# A minibinder on the strand edge of HypA

The target is the hydrogenase maturation factor HypA from Clostridia, and the starting design is an 89-residue minibinder. Nothing here has been assayed: the structures, like every effect on binding, are a model's predictions.

Target sequence: MHETALMYDILRTLEASAEENNIEEITELKLVIGSLSSILPDALRFAFDSFKGSPPLAKDAVLEIEERKPEALCKSCGCSFTIEDPWKFFCPQCGGADIKIDGGEELYIEYYKGRERTVDSKEN

Starting design: GVESVELDLESDNPYLLAEISSKSKSSKNRKPDRYAFVFPDSKKNGGGKLVERDLNTKEVTVQTARSKSELRKKVKAFLKENGLFELLQ

The two are predicted to dock like this:
């Protein structure tokens, strides 16, 4: 599944970042997903759940997803607006279809949280 | 309370943004409760990271930015959330 491979790539990126920041395990991840992307948030959540408890994720890690809607500028009348419905690409002011769309296909890490690694290695 | 704030929104070098301390700590060997660093990306299309560490809970928050504008926005939001926004005026 595309979302499983995508989540795996995100987690490898996080693992590298976590090591860089002396983080033992990740407890929270926030992703931003564009509303015009082909990414299914529920499939991505399912993939995340299947990776919980495996490095770098804590077993009770939380995934937050924010959907981001594109902005548009009507070239005919100059109106700026948010595209609320992915099938409605026309200006709400003049009805024109000559619009410039910015955004809507994002996928990125907004932030993550984790536990700082301690030097206490008594369990070993 | 806030003990120190460094405001270098245009820097391409890492910097300490803030140290936040509790008043109830002993004054003899006072340590901050939290601190935050900014790590700008040196690449031409770079943003950077805002890294906050809580010394009591050991929680680390890493916020990522994809552009310098986004990084400045995250820095400003951090300062506002911690009552330091006036330092940007």
């Amino acid at each position: 599944m595309h979302e499983t491979a995508l989540m795996y790539d995100i987690l490898r990126t996080l693992e590298a970042s976590a090591e860089e920041n002396n983080i033992e395990e990740i407890t929270e991840l926030k992703l931003v997903i564009g509303s015009l992307s082909s990414i299914l948030p529920d499939a991505l959540r399912f993939a995340f759940d299947s990776f919980k408890g495996s490095p770098p994720l804590a077993k009770d890690a939380v995934l937050e997803i924010e959907e981001r809607k594109p902005e548009a500028l009507c070239k005919s009348c100059g109106c700026s607006f948010t595209i609320e419905d992915p099938w409605k690409f026309f200006c709400p002011q003049c009805g024109g279809a000559d619009i410039k769309i910015d955004g809507g296909e994002e996928l990125y890490i907004e932030y993550y949280k984790g536990r700082e690694r301690t030097v206490d290695s008594k369990e070993n | 309370g806030v003990e120190s704030v460094e405001l270098d929104l245009e820097s391409d070098n890492p910097y300490l943004l803030a140290e936040i301390s509790s008043k109830s700590k002993s004054s003899k060997n006072r340590k901050p409760d939290r601190y935050a660093f900014v790590f700008p990306d040196s690449k031409k299309n770079g943003g950077g990271k805002l890294v906050e560490r809580d010394l009591n809970t050991k929680e680390v928050t890493v916020q990522t930015a994809r552009s310098k504008s986004e990084l400045r926005k995250k820095v400003k939001a951090f300062l506002k959330e911690n009552g330091l926004f006036e330092l940007l005026q």

The binder lays its fifth strand alongside a strand of the target. Backbone hydrogen bonds join binder K58, V60, V62 and T64 to target E116, G114, Y112 and E110, respectively. From the fourth strand, binder K49 and R53 reach target E20, N21 and E116. At the far end of the pairing, binder R66 rests on target Y108, and K74, in the binder's first helix, forms a salt bridge with target E110.

## 1. R53E

Binder R53 forms a salt bridge with target E116 and a hydrogen bond to the backbone of target N21. The predicted verdict on the R53E variant is an impaired binder, so the starting design stays.

Glutamate makes neither interaction and puts a negative charge beside E116. Turning attraction into repulsion probably accounts for the loss.

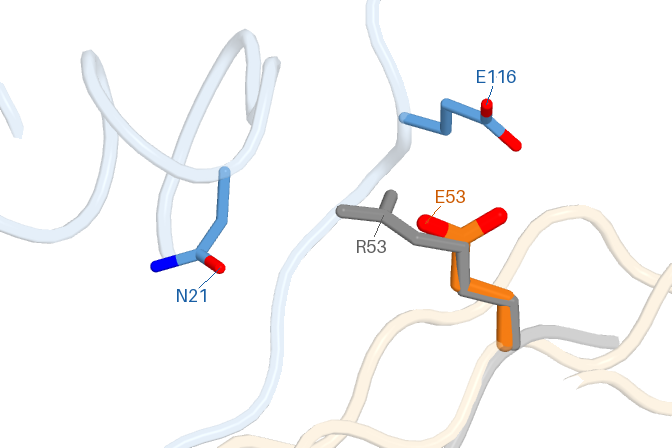
R53E near target N21 and E116, with the old side chain in gray, the new one in orange and target residues in blue. Here and below, any dashes link polar atoms that lie close in one sampled model; the discussion ignores those that don't recur across predictions.

## 2. K49R and E59Q

Binder K49 pairs with target E20, while binder E59 only grazes target K113 and G114. Together, the K49R and E59Q mutations leave predicted affinity about where it was, and neither is kept.

Arginine preserves the salt bridge and adds a hydrogen bond to target N21, while glutamine stays as peripheral as glutamate. An extra polar contact may gain little when it replaces bonds to water.

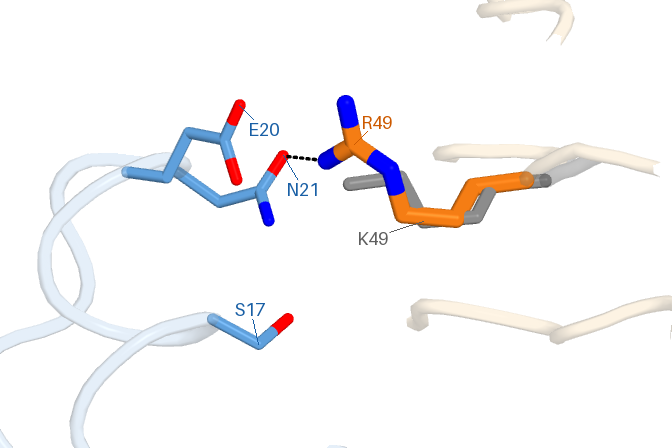
K49R with target S17, E20 and N21.

## 3. V62W

Binder V62 meets target Y112 through both backbone hydrogen bonding and side-chain packing. In the model, V62W is a regression from the best design so far and is set aside.

Tryptophan retains both interactions and adds a hydrogen bond to target S17, so the contacts alone do not explain the decline. The bulky ring may fit less comfortably than valine, whose branched shape also suits a strand.

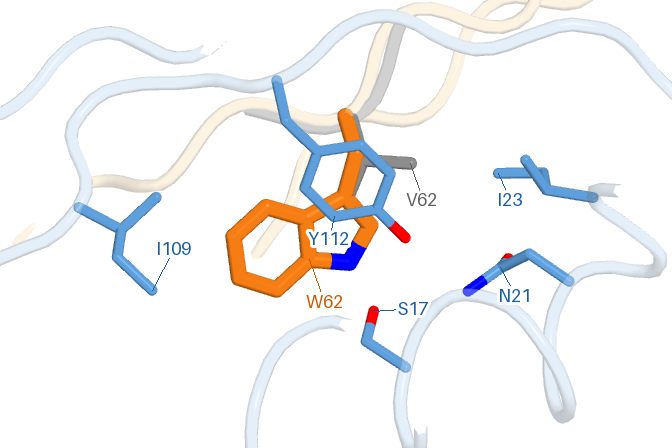
V62W among target S17, N21, I23, I109 and Y112.

## 4. V51T and R66D

Binder V51 makes only glancing contact with target N21. Binder R66 packs against target Y108, though it lies near the like charge of target R68. The predicted affinity of the variant with V51T and R66D comes out behind the best design so far, and both mutations are dropped.

Threonine gains a hydrogen bond to N21, but aspartate has no lasting contact with the target. Losing the long side chain that lay on Y108 is a plausible cause, although the two mutations cannot be judged apart.

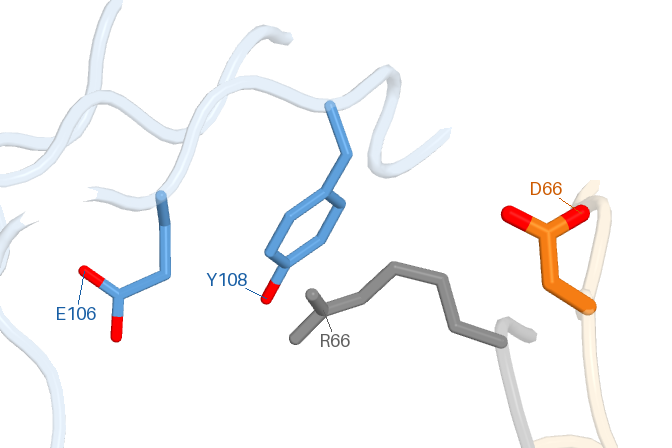
R66D with target E106 and Y108.

## 5. V60W

Binder V60 packs against target I23 and E116, and its backbone bonds to target G114. Were the binder to take on V60W, the predicted result would be a large loss of binding. The starting design stands.

The model cannot place this variant on the target with confidence. The space beside I23 probably suits a compact side chain, and because the backbone here is paired with the target, making room for tryptophan could pry the strands apart.

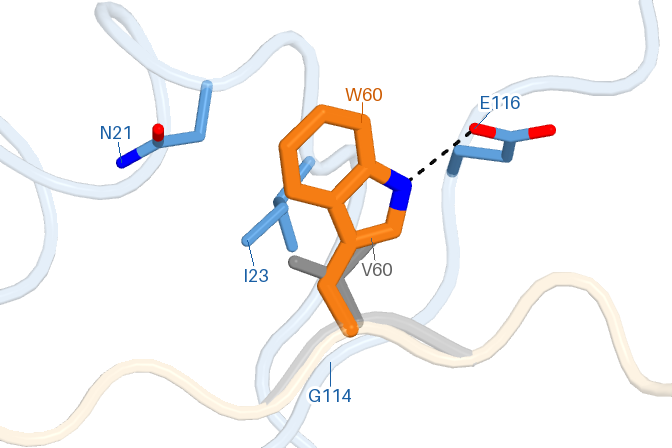
V60W among target N21, I23, G114 and E116.

## 6. T64I

Binder T64 hydrogen-bonds to the backbone of target I109 and pairs its own backbone with target E110. With T64I, the binder is expected to hold the target more strongly, and this variant becomes the best design so far.

Isoleucine keeps the backbone pairing and trades the hydroxyl's hydrogen bond for packing against target I109 and Y112. A like-charge approach between binder E70 and target E110 also disappears. Isoleucine has the same strand-friendly branching as threonine, and covering these hydrophobic neighbors seems to be worth more than the polar bond.

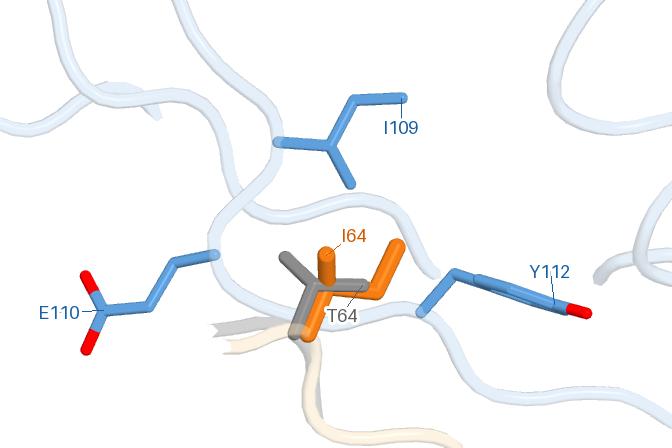
T64I with target I109, E110 and Y112.

## 7. V60D and R66M

Binder V60 sits against target I23 and E116 and pairs with G114. In the T64I design, binder R66 both packs on and hydrogen-bonds to target Y108, still near target R68. For V60D with R66M, the computed verdict is a severely impaired binder, and neither mutation is retained.

No reliable bound arrangement emerges. Aspartate at 60 is the likelier culprit, since it would press a negative charge against hydrophobic I23 and acidic E116, and V60W has already shown the position to be sensitive. A contribution from R66M cannot be excluded.

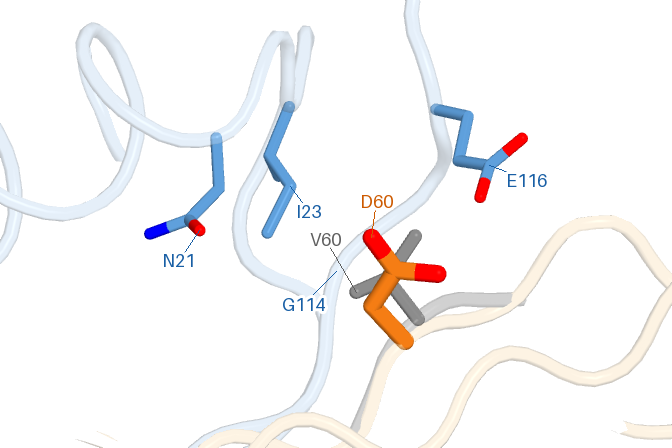
V60D among target N21, I23, G114 and E116.

## 8. N29K and K49F

Binder N29 lies in a loop with no persistent target contact, while binder K49 bridges to target E20. The N29K and K49F mutations are predicted to spare affinity, and the T64I design remains the reference.

Neither new side chain settles on the target. The salt bridge to E20 is gone at no evident cost, which suggests that it contributes little.

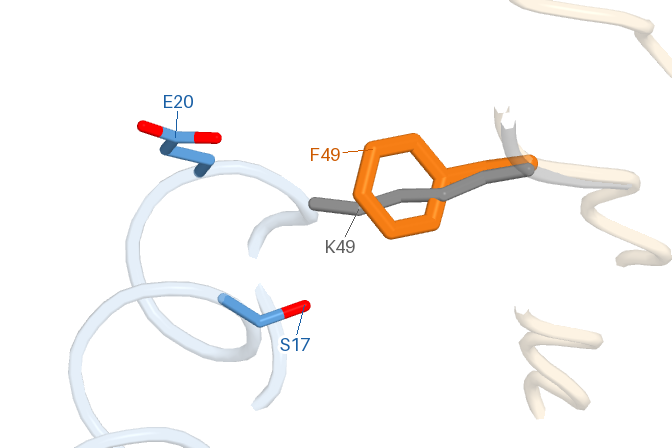
K49F with target S17 and E20.

## 9. L17H and T61I

Binder L17, in the second strand, does not engage the target, and binder T61 packs against target K113. The model rates L17H with T61I an improvement on the best design so far, and both are carried forward alongside T64I.

Histidine also stays clear of the target, while isoleucine continues to pack on K113. Binder K74 gains a hydrogen bond to the backbone of target E110. Isoleucine may better complement the hydrocarbon stem of K113, but histidine could act through the binder's fold, so neither can be credited alone.

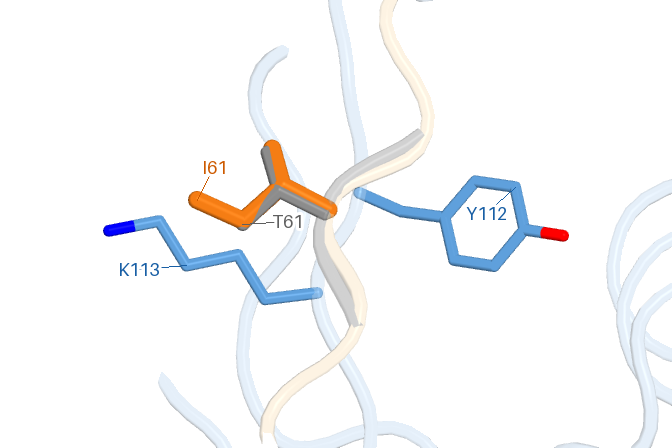
T61I with target Y112 and K113.

## 10. I61R and Q63D

Binder I61 rests on target K113, and binder Q63 on target Y111. The predicted affinity of the variant with I61R and Q63D comes out roughly even with the best design so far, which is left unchanged.

Arginine packs against both Y111 and K113 but brings its positive charge near the lysine. Aspartate still contacts Y111. Broader packing may offset the repulsion, or this face of the strand may simply be tolerant.

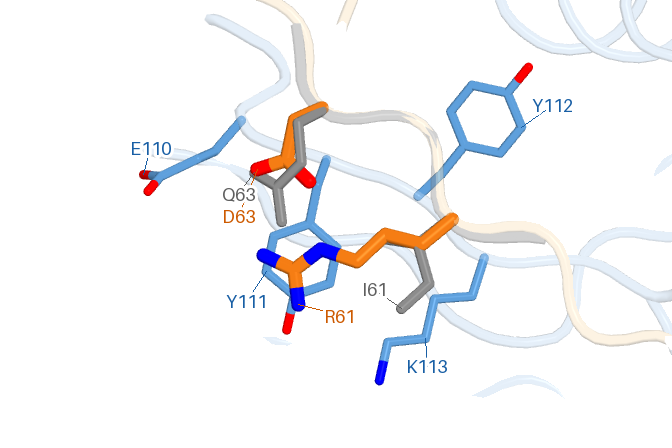
I61R and Q63D with target E110, Y111, Y112 and K113.

## 11. D41S

Binder D41 is a loop residue without a stable target contact. Were the binder to take on D41S, the model would expect essentially no change in binding, and the mutation is not adopted.

Serine does not engage the target either. Removing a charge this far from the interface apparently matters little.

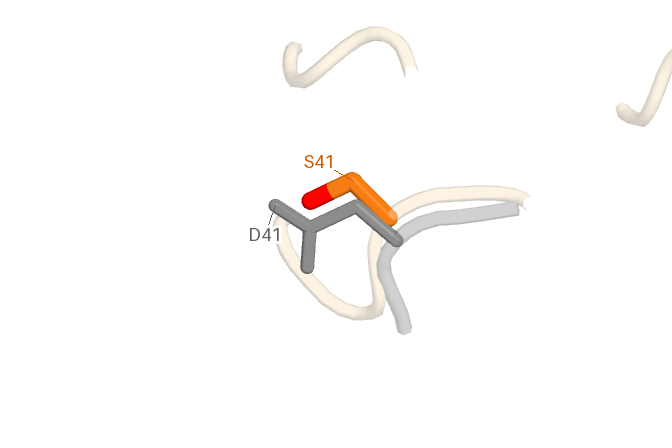
D41S, with no target residue near enough to be drawn.

## 12. K49T and K58N

Binder K49 forms its salt bridge with target E20. Binder K58 pairs backbones with target E116 and, in the current design, packs on target T118. With K49T and K58N, the binder is predicted to bind about as strongly, and neither is kept.

Threonine gives up the bridge. Asparagine loses the T118 packing but preserves the backbone pairing and adds a hydrogen bond to the backbone of E116. At 58, the main chain probably matters more than the side chain.

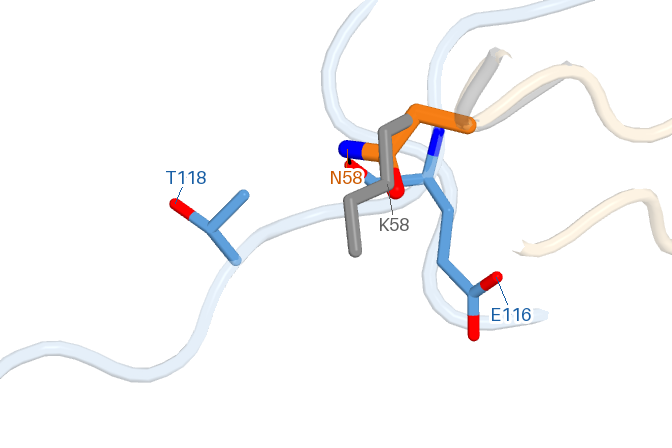
K58N with target E116 and T118.

## 13. Q63H

Binder Q63 lies against target Y111. The predicted verdict on Q63H is an equivalent binder, so glutamine stays.

Histidine packs on the same tyrosine. Since glutamine, aspartate and histidine all manage this contact, it appears to demand no particular chemistry.

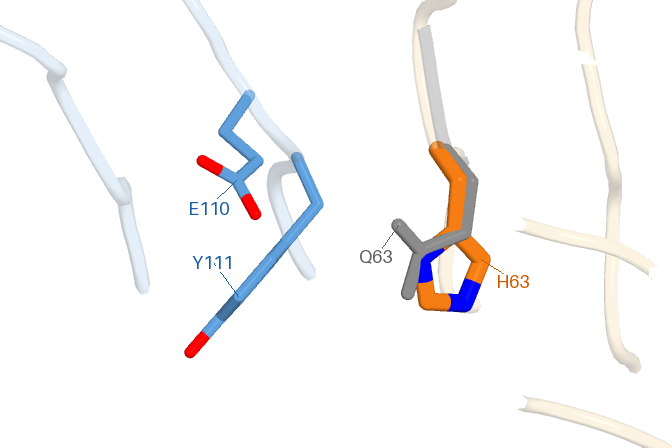
Q63H with target E110 and Y111.

## 14. K74P

From the first helix, binder K74 hydrogen-bonds to the backbone of target E110. The K74P mutation compromises predicted affinity and is discarded.

Proline has no steady contact with the target. It also lacks the backbone NH that a helix uses for its own hydrogen bonds, so the loss may reflect a distorted helix more than a missing contact.

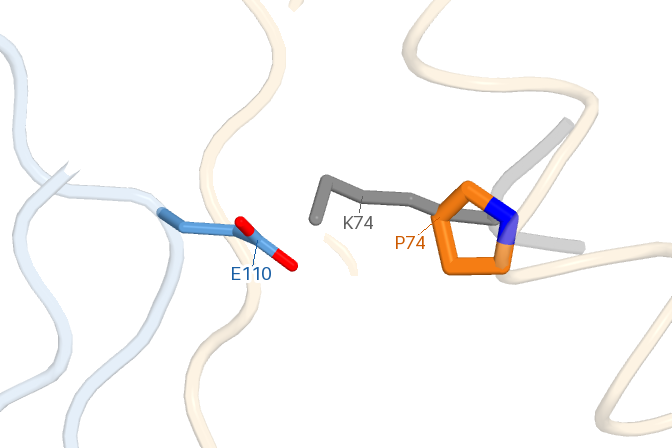
K74P with target E110.

## 15. K49T

The K49T mutation now appears alone, replacing the binder lysine that pairs with target E20. The model finds no appreciable change from the best design so far, which keeps its lysine.

Threonine makes no sustained target contact. With no second mutation to compensate, this is the clearest sign that the E20 salt bridge is dispensable.

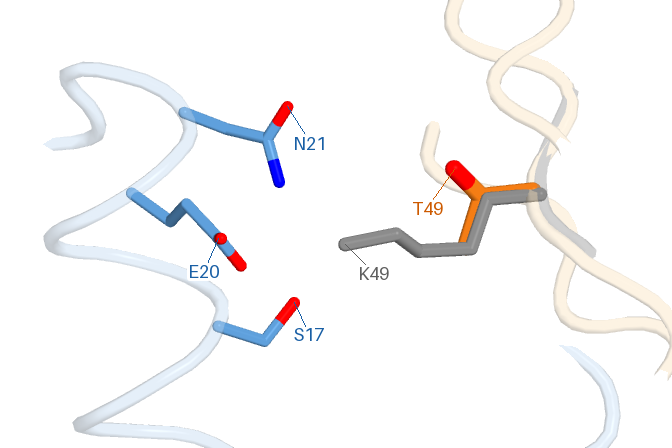
K49T with target S17, E20 and N21.

## 16. R53E and E70R

Binder R53 holds target E116 and the backbone of N21, while binder E70 just brushes target Y108. The computed affinity of the variant with R53E and E70R falls behind the best design so far, and both are rejected.

Glutamate at 53 again faces the like charge of E116. Arginine at 70 hydrogen-bonds to Y108 but approaches target R68, and binder K74 gains a salt bridge with target E110. Because R53E alone lowered predicted binding in the starting design, it is the probable cause, and the new bonds do not rescue it.

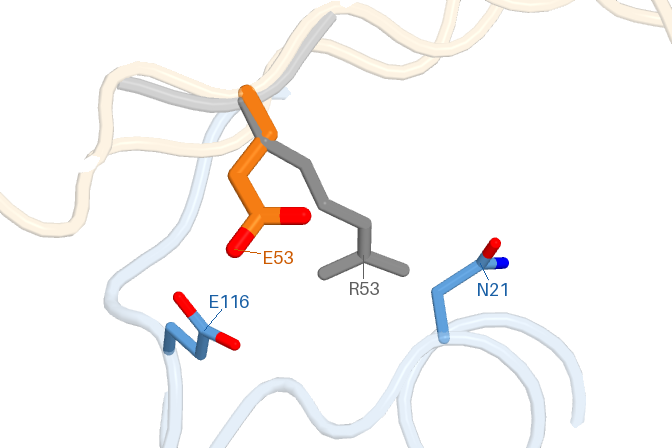
R53E with target N21 and E116.

## 17. K74Y

Binder K74 donates a hydrogen bond to the backbone of target E110. Were the binder to take on K74Y, predicted binding would stay about the same, and the mutation is not carried forward.

Tyrosine only skims E110, so the lysine's hydrogen bond appears inessential. This supports the inference that proline's penalty comes from disturbing the helix.

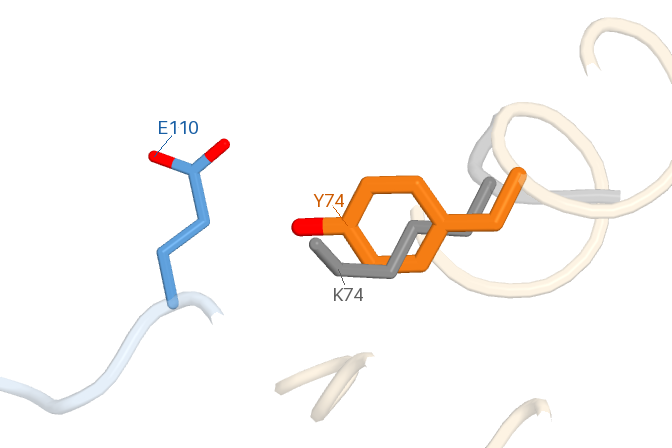
K74Y with target E110.

## The final design

The best design overall is variant 9, which carries L17H, T61I and T64I. Its predicted binding is far better than that of the starting design, and its interface is modelled with confidence.

Final sequence: GVESVELDLESDNPYLHAEISSKSKSSKNRKPDRYAFVFPDSKKNGGGKLVERDLNTKEVIVQIARSKSELRKKVKAFLKENGLFELLQ

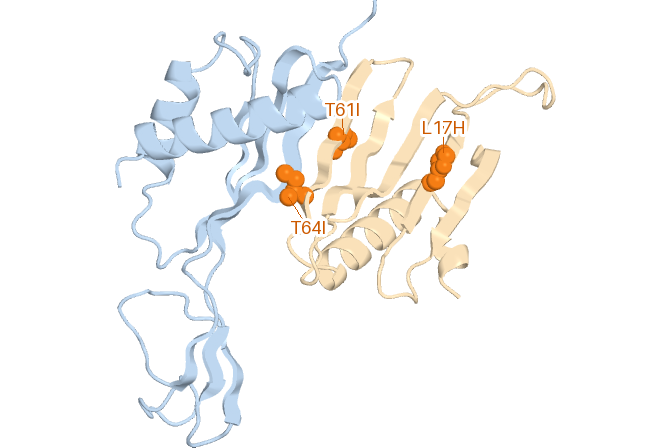
The final complex, with the target in pale blue, the binder in pale orange and the side chains that differ from the start as orange spheres.

## What this target wants from a binder

The predictions favor a strand that pairs through binder positions 58, 60, 62 and 64 with target E116, G114, Y112 and E110. On the face toward target I23, I109 and Y112, they favor compact, branched hydrophobic side chains: valine at 60 and 62, and isoleucine at 64, the one mutation that improves predicted binding in isolation. They also favor arginine at 53, opposite target E116. A long side chain at 66 that lies on target Y108 may help, though that position is never varied alone.

The other face of the strand looks more permissive. Isoleucine at 61 belongs to an improved variant, but arginine is tolerated in combination, and 63 accepts several polar residues. The side chains at 49 and 58 appear replaceable, as does the lysine at 74, provided the helix is preserved.

The predictions argue against tryptophan at 60 or 62, glutamate at 53, proline at 74 and, less certainly, aspartate at 60 or 66. Added hydrogen bonds bring no clear predicted gain by themselves, and a close hydrophobic fit along the paired strand looks the better investment.